Student: The target is a helix-turn-helix transcriptional regulator from Bacillota, possibly just one domain of it: MNIAATIIEIRKQRKMTQEDFAKLFHVTRQTVSNWENEKSYPDIKTLVEISDEFDISLDNPADH

The starting binder is an antibody Fv, numbered sequentially along each chain: VH: EVQLLESGGGLVQPGGSLRLSCAASGFTIEDYDMSWVRQAPGKGLEWVSAILTYKGRTYYADSVKGRFTISRDNSKNTLYLQMNSLRAEDTAVYYCARFGPGGSLYLDLWGRGTLVTVSS VL: QSVLTQPPSVSAAPGQKVTISCSGSSSSIIILALSWYQQLPGTAPKLLIYDVSKRASGIPDRFSGSKSGTSATLGITGLQTGDEADYYCGTLDSIKFSFVFGGGTKLTVL

The predicted pose of the binder on its target:
Amino acid sequence: MNIAATIIEIRKQRKMTQEDFAKLFHVTRQTVSNWENEKSYPDIKTLVEISDEFDISLDNPADH
Amino acid sequence: EVQLLESGGGLVQPGGSLRLSCAASGFTIEDYDMSWVRQAPGKGLEWVSAILTYKGRTYYADSVKGRFTISRDNSKNTLYLQMNSLRAEDTAVYYCARFGPGGSLYLDLWGRGTLVTVSS
Amino acid sequence: QSVLTQPPSVSAAPGQKVTISCSGSSSSIIILALSWYQQLPGTAPKLLIYDVSKRASGIPDRFSGSKSGTSATLGITGLQTGDEADYYCGTLDSIKFSFVFGGGTKLTVL
Repeated sequence: MNIAATIIEIRKQRKMTQEDFAKLFHVTRQTVSNWENEKSYPDIKTLVEISDEFDISLDNPADH
Repeated sequence: EVQLLESGGGLVQPGGSLRLSCAASGFTIEDYDMSWVRQAPGKGLEWVSAILTYKGRTYYADSVKGRFTISRDNSKNTLYLQMNSLRAEDTAVYYCARFGPGGSLYLDLWGRGTLVTVSS
Repeated sequence: QSVLTQPPSVSAAPGQKVTISCSGSSSSIIILALSWYQQLPGTAPKLLIYDVSKRASGIPDRFSGSKSGTSATLGITGLQTGDEADYYCGTLDSIKFSFVFGGGTKLTVL
């Protein structure tokens, strides 16, 4: 599952709008829309923040 | 002049340990995500490890997880790779590399490399 | 490795154009972040292209990058004997959260 699909699935499961998701990571709604439409990608810091907030395992040195 | 200079490579027996150093000059290592990449003789590039500015998070390739530790000493502007339980398959030139600014996903600066040979 | 597939070798005559492909086999790779590296014989790799199509500082415009779907392409026009090198693509695997390189392509200028 790619990062765009992962973001969409998180929003669906948590019943969040793009605006709601954007507020959590201090970006604009358009930025989230661009991620979901594969026009851009989150930087490394934001990828880690998404993992931390939603308890989604990215690769890490500890047991998942 | 911006550069990375690796040192600490050499010949070591299987099961041994070695620590690689990478001195950064012309920039502050603390401000960048940093990486180690290796290349076995006659083979391609293999990413080994990274350390992020964000919370000091560290990441490792599966092939080295549990044996290698990436770290940095900001007061010496130096990146390290502690390699324990070395195996023949760890024989490679080890490059220090810097990720681009702002959480970028490309390696814009590479050192010259240091050779590690793991052999009886 | 198997995630980013490159042809093992390509060749062309001086002055010609060559392309080198990099095909992602997993949707977890971030193609928009894909970068290309040149490794001349006996030297460290050097960044050529980042974010698919942006040239690194000092890289001449005869080097170009593009993407289509989950594949990326490095283009080199006006080939010179000094372009003979190994070329690697690389990007993040967002699920494993690990950087990955393609297997490399040896360019021979004949």

Where do they meet?

Tutor: On the target's helix from Ile44 to Asp52 and its flanking loops. VH covers Ile44, Lys45, Val48, Glu49 and Asp52, while VL lies against Tyr41, Ile44, Leu47, Val48 and Leu58. None of these binders has been made or tested; structures and outcomes alike are computed. Each round is compared with the template, the best design so far.

Student: Is the binder worse with phenylalanine in place of VL Leu92?

Tutor: No, it is predicted to bind better, and this becomes the template. The leucine in CDR-L3 only grazes target Leu47, whereas phenylalanine rests against both Leu47 and Ile44. The larger ring probably fills space beside these hydrophobic side chains.

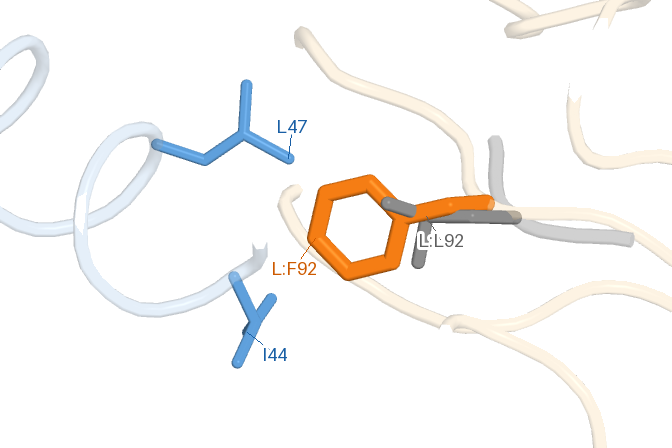
Phenylalanine (orange) in place of VL Leu92 (gray), with target Ile44 and Leu47 (blue). These views use one predicted model apiece and draw its polar contacts as dashes; the text follows the consensus of the predictions, so the two can differ.

Student: Should threonine in place of VL Ser27 make it bind worse than the template?

Tutor: No, it is expected to bind about the same, so serine stays. This CDR-L1 serine touches target Met1 and hydrogen-bonds to the backbone of Met1 and Asn2. Threonine merely brushes them, which suggests that those bonds contribute little.

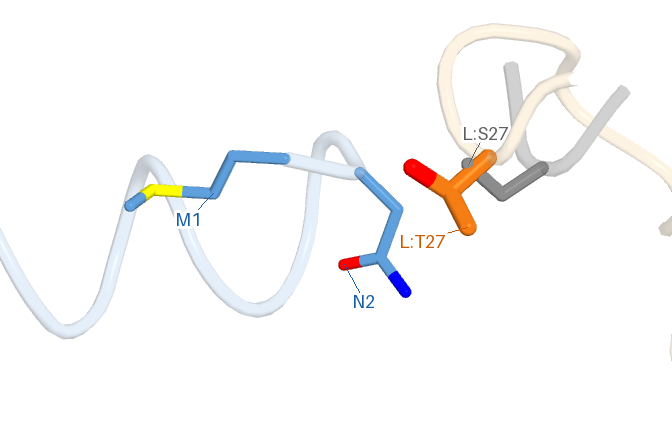
Threonine in place of VL Ser27, with target Met1 and Asn2.

Student: Suppose asparagine goes in place of VH Asp33. What happens to binding?

Tutor: Little change is predicted, so the template stands. Both side chains, in CDR-H1, hardly reach target Ile44, and removing the charge brings no new contact.

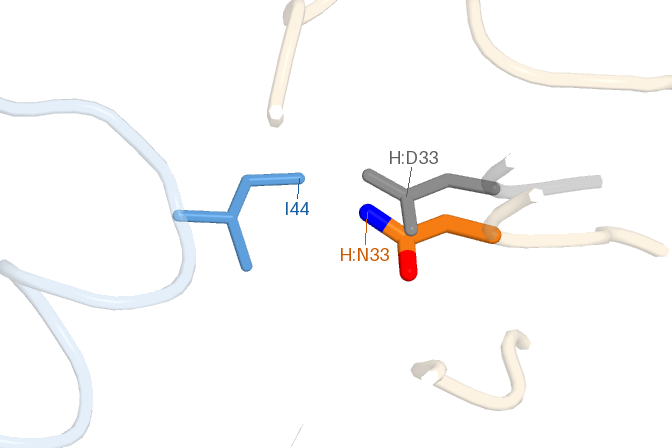
Asparagine in place of VH Asp33, with target Ile44.

Student: Are asparagine in place of VH Gly103 and glutamate in place of VL Phe92 expected to increase affinity?

Tutor: No, a large decrease is expected, and the pair is dropped. In the template, Gly103 of CDR-H3 forms a backbone hydrogen bond with target Ile44, and Phe92 covers Ile44 and Leu47. The variant has no reliable bound structure. Burying a charge against hydrophobic residues is a plausible cause, but this round cannot separate the substitutions.

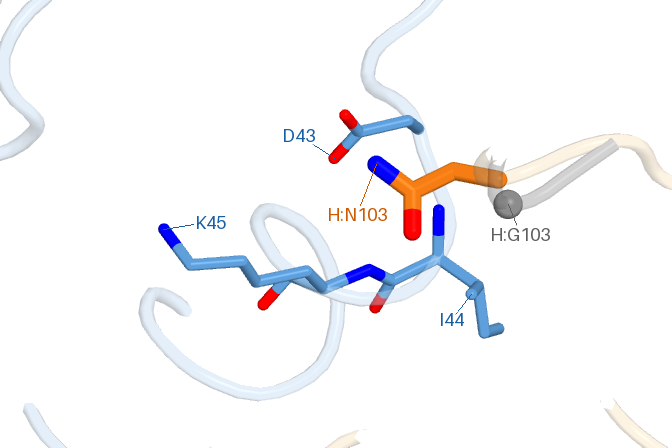
Asparagine in place of VH Gly103, laid onto the template's pose, with target Asp43, Ile44 and Lys45.

Student: Do arginine in place of VH Tyr54 and leucine in place of VL Phe92 loosen the hold?

Tutor: Yes, the predicted hold is greatly reduced, so neither is kept. Tyr54 in CDR-H2 lies along target Lys45, Val48 and Glu49, and hydrogen-bonds to Glu49; the variant cannot be placed with confidence. Leucine at 92 gives up the ring on target Ile44 and Leu47, but the starting design manages with it. That casts suspicion on arginine, which lacks tyrosine's ring and may repel Lys45.

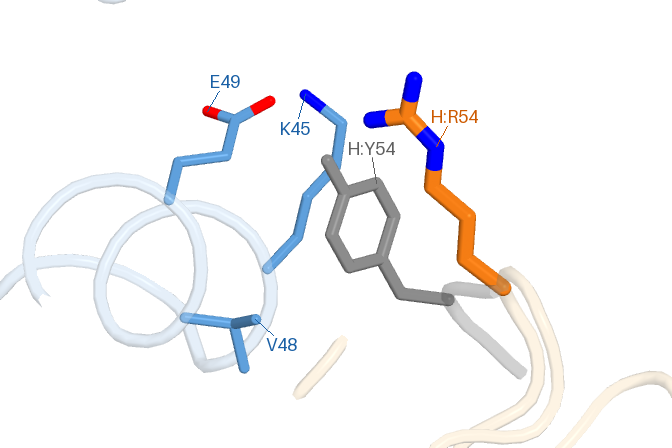
Arginine in place of VH Tyr54, laid onto the template's pose, with target Lys45, Val48 and Glu49.

Student: Is weaker binding predicted with methionine in place of VL Leu32?

Tutor: Yes, weaker binding is predicted, and leucine stays. From CDR-L1 it lines the target loop from Glu38 to Tyr41, while methionine keeps only Lys39 and Tyr41. A branched side chain seems to fit this loop better than a flexible, linear one.

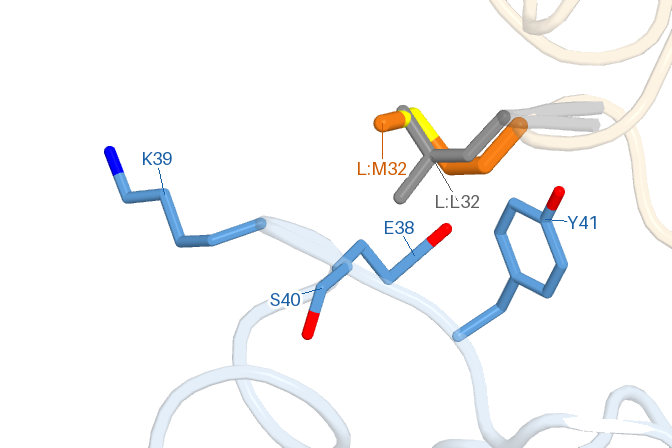
Methionine in place of VL Leu32, with target Glu38 through Tyr41.

Student: Is it a worse binder with threonine in place of VH Arg57 and lysine in place of VL Ser28?

Tutor: Yes, it is predicted to be far worse, and the template is unchanged. Arg57 in CDR-H2 leans on target Val48 and forms a salt bridge with Asp52, while Ser28 only skims target Met1 and Asn2. No dependable arrangement emerges for the variant. Short, neutral threonine cannot make that salt bridge, a likely cost, though the lysine may share the blame.

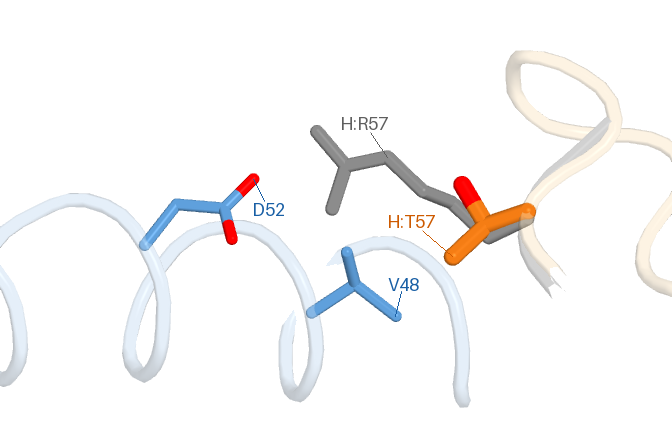
Threonine in place of VH Arg57, laid onto the template's pose, with target Val48 and Asp52.

Student: Should a variant with tyrosine in place of VH Asp33 and lysine in place of VH Arg57 bind worse?

Tutor: Yes, it is expected to bind worse, so it is set aside. Lysine preserves the contact with target Val48 and the salt bridge to Asp52. Tyrosine reaches target Ile44, as VH Phe99 now does, but VL Phe92 loses it. The new ring may displace a better contact, or lysine may be a poorer stand-in than it looks.

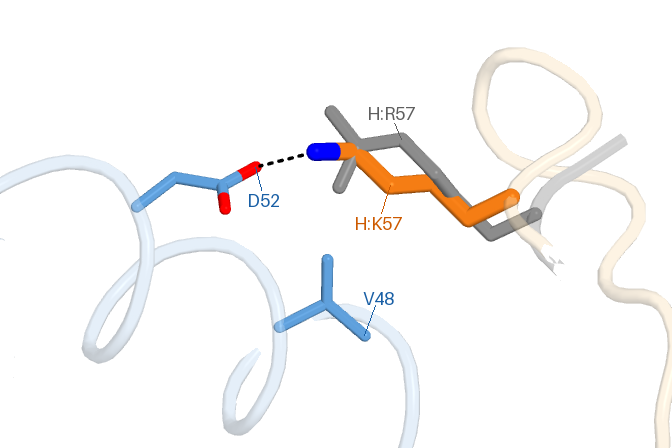
Lysine in place of VH Arg57, with target Val48 and Asp52.

Student: What happens with asparagine in place of VH Gly103 and phenylalanine in place of VL Ser94?

Tutor: Binding is predicted to improve greatly, and both enter the template. Asparagine keeps the backbone hydrogen bond to target Ile44 and adds contact with Asp43, Ile44 and Lys45. In CDR-L3, serine scarcely meets target Ile3, whereas phenylalanine settles against Asn2, Ile3 and Thr6. VL Leu32 does lose target Lys39. Both substitutions cover more surface, so neither gets sole credit. Since Asn103 is accommodated here, Glu92 looks the likelier cause of the earlier loss.

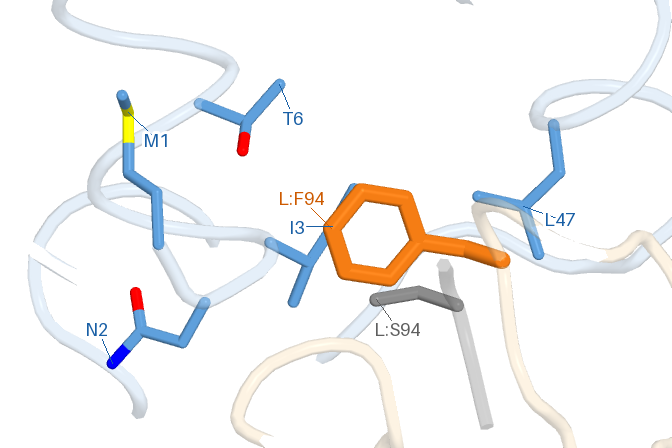
Phenylalanine in place of VL Ser94, with target Met1, Asn2, Ile3, Thr6 and Leu47.

Student: Is arginine in place of VH Asn103 expected to increase affinity?

Tutor: No, no change is expected, and asparagine remains. Arginine retains the backbone bond and the contacts with target Asp43 and Ile44, but loses Lys45. It forms no salt bridge to Asp43, so its charge apparently adds little.

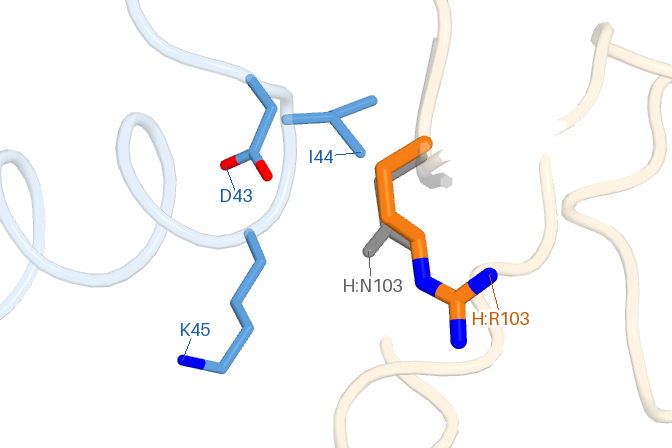
Arginine in place of VH Asn103, with target Asp43, Ile44 and Lys45.

Student: Do valine in place of VL Ala33 and tyrosine in place of VL Phe97 reduce the hold?

Tutor: Yes, sharply in the prediction, so both are discarded. Ala33 sits against target Tyr41, and Phe97 against target Leu47 and Val48; where the variant would sit is uncertain. Valine might crowd Tyr41, or tyrosine might bury its hydroxyl among hydrophobic side chains. Either or both could be responsible.

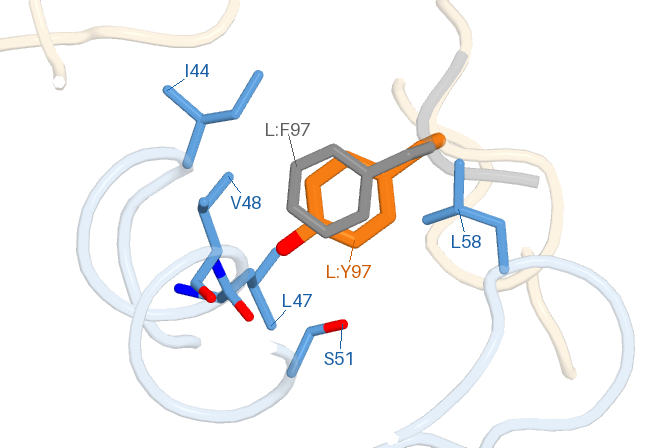
Tyrosine in place of VL Phe97, with target Ile44, Leu47, Val48, Ser51 and Leu58.

Student: On the current template, is weaker binding expected with asparagine in place of VH Asp33?

Tutor: No, better binding is expected, and it is carried forward. Both residues still only graze target Ile44, so the contacts don't explain the gain. The same substitution makes no difference on the earlier template, so any benefit may depend on the substitutions adopted since.

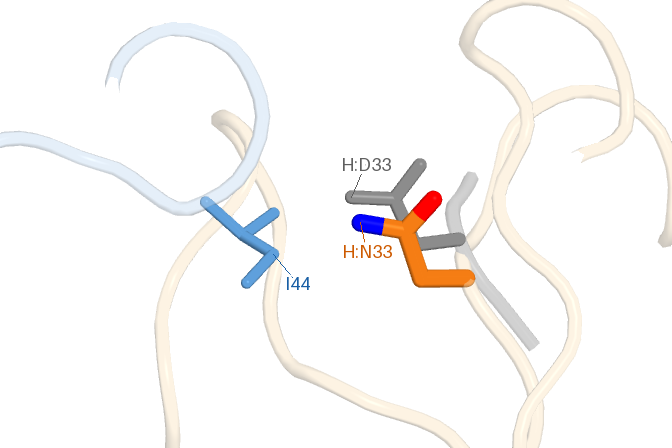
Asparagine in place of VH Asp33, with target Ile44.

Student: Is the binder worse with tyrosine in place of VL Ile95?

Tutor: No, its predicted binding is about the same, and isoleucine stays. Either residue rests on target Leu58, so the ring seems to offer nothing beyond what isoleucine supplies.

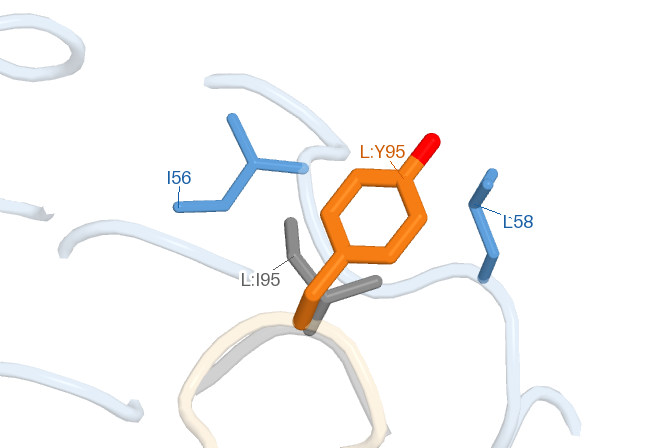
Tyrosine in place of VL Ile95, with target Ile56 and Leu58.

Student: Should methionine in place of VL Phe94 bind worse than the template?

Tutor: Yes, it is predicted to bind worse, so phenylalanine is retained. Methionine keeps target Asn2 and Ile3 but misses Thr6, and VL Ser27 slips off target Met1. New contacts from VL Leu32 to target Lys39 and VL Phe97 to target Leu58 apparently don't compensate. This single substitution suggests that the broad ring at 94 matters in its own right.

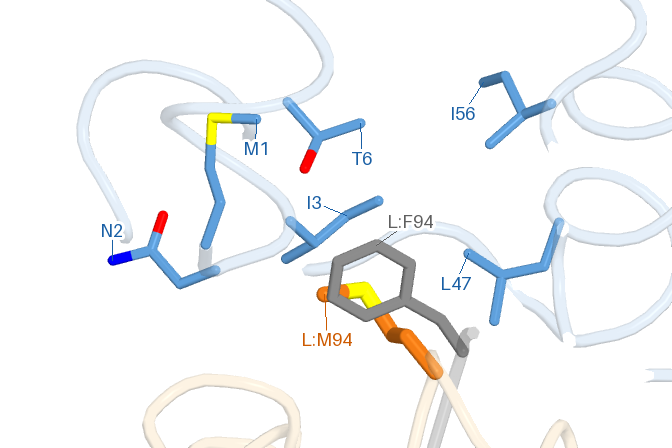
Methionine in place of VL Phe94, with target Met1, Asn2, Ile3, Thr6, Leu47 and Ile56.

Student: Suppose arginine goes in place of VH Thr58. What then?

Tutor: Computed binding changes little, and the template stands. This CDR-H2 threonine has no lasting contact with the target. Arginine reaches target Asp63, while VH Arg57 gains target Ala62 and VH Tyr59 gains target Asn60 and Ala62. These lie at the end of the target chain, which may be too mobile to offer much.

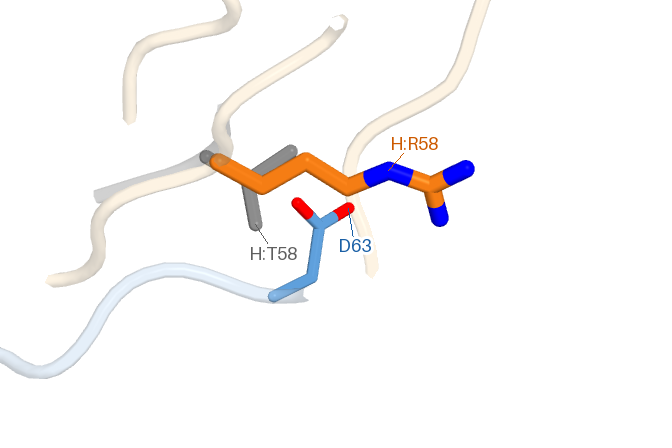
Arginine in place of VH Thr58, with target Asp63.

Student: Is serine in place of VH Thr58 expected to increase affinity?

Tutor: No, no change is expected, so it is not adopted. Unlike threonine, serine makes a backbone hydrogen bond with target Asp63, and VH Tyr59 again meets target Asn60. An exposed hydrogen bond may merely replace one with water.

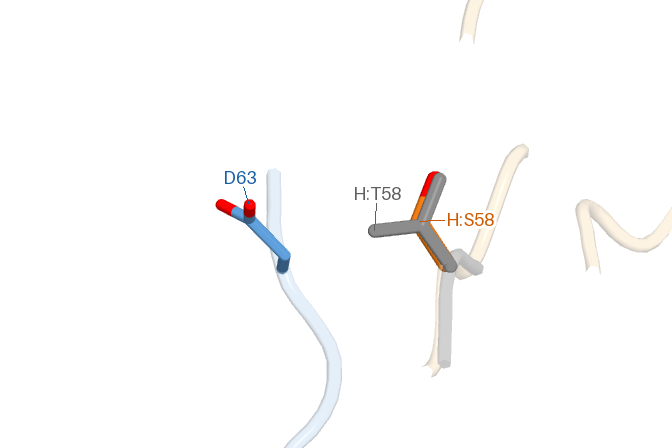
Serine in place of VH Thr58, with target Asp63.

Student: Does isoleucine in place of VH Tyr59 reduce the hold?

Tutor: No, the modelled hold is unaffected, and tyrosine stays. Tyrosine is only just within reach of target Val48, and isoleucine of target Asn60 and Asp63. VL Lys96 and Phe97 gain backbone hydrogen bonds to Asn60, which Phe97 also touches, but again the target's tail seems to give little.

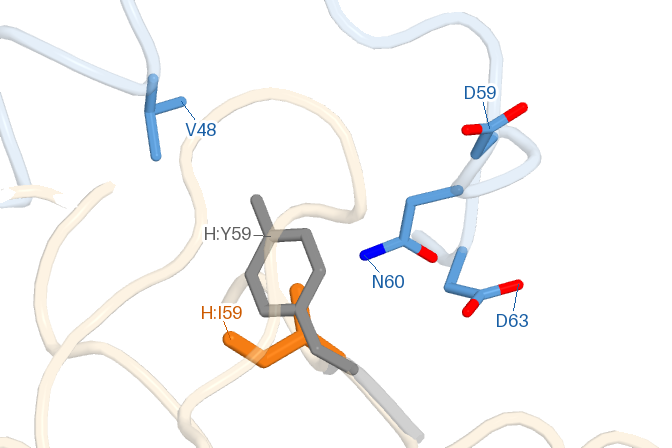
Isoleucine in place of VH Tyr59, with target Val48, Asp59, Asn60 and Asp63.

Student: Is weaker binding predicted with isoleucine in place of VH Thr58?

Tutor: No, comparable binding is predicted, so threonine remains. Isoleucine adds only a faint touch on target Asp63, and VH Arg57 regains target Val48. Charged, small polar and hydrophobic replacements all fare alike at 58, suggesting that it is peripheral.

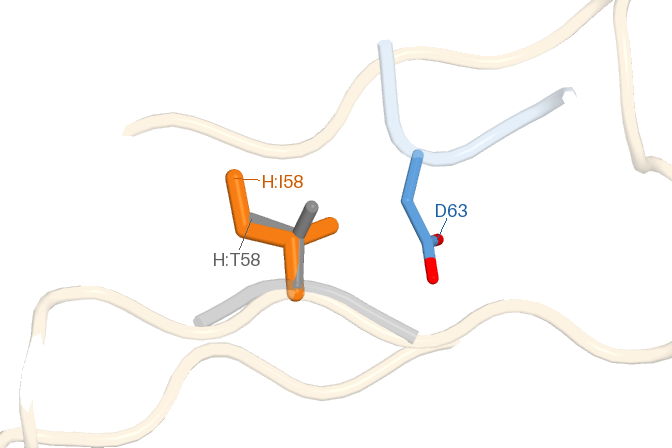
Isoleucine in place of VH Thr58, with target Asp63.

Student: Which design is best overall?

Tutor: The one with VH Asn33 and Asn103 and VL Phe92 and Phe94. It is predicted to bind far better than the start, with a confidently modelled interface: VH: EVQLLESGGGLVQPGGSLRLSCAASGFTIEDYNMSWVRQAPGKGLEWVSAILTYKGRTYYADSVKGRFTISRDNSKNTLYLQMNSLRAEDTAVYYCARFGPGNSLYLDLWGRGTLVTVSS VL: QSVLTQPPSVSAAPGQKVTISCSGSSSSIIILALSWYQQLPGTAPKLLIYDVSKRASGIPDRFSGSKSGTSATLGITGLQTGDEADYYCGTFDFIKFSFVFGGGTKLTVL

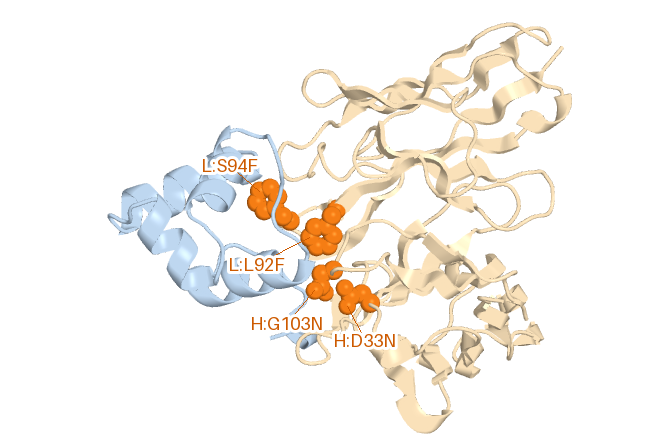
The final complex, target pale blue and binder pale orange, with side chains that differ from the start as orange spheres.

Student: So what does this target want from a binder?

Tutor: The predictions favor hydrophobic cover for target Ile44, Leu47 and Val48, supplied by VL Phe92 and Phe97 with VH Leu52 and Leu105, and an aromatic ring at VL 94 against target Asn2, Ile3 and Thr6. Around target Tyr41, they favor leucine at VL 32, with VL Ala33 and the hydrogen-bonding VL Asp51 left in place.

In VH, the favored design keeps Tyr54 along target Lys45, Val48 and Glu49, and Arg57 paired with target Asp52. Asparagine or arginine serves at VH 103, whose backbone bonds to target Ile44. Asparagine at VH 33 is favored only in the later template.

The predictions discourage methionine at VL 32 or 94. On the less certain evidence of paired substitutions, they also discourage charge at VL 92, extra bulk at position 33 of either chain, a hydroxyl on VL Phe97, and replacing VH Tyr54 or Arg57. Extra contacts with the target's tail, from Asn60 to Asp63, bring no predicted gain.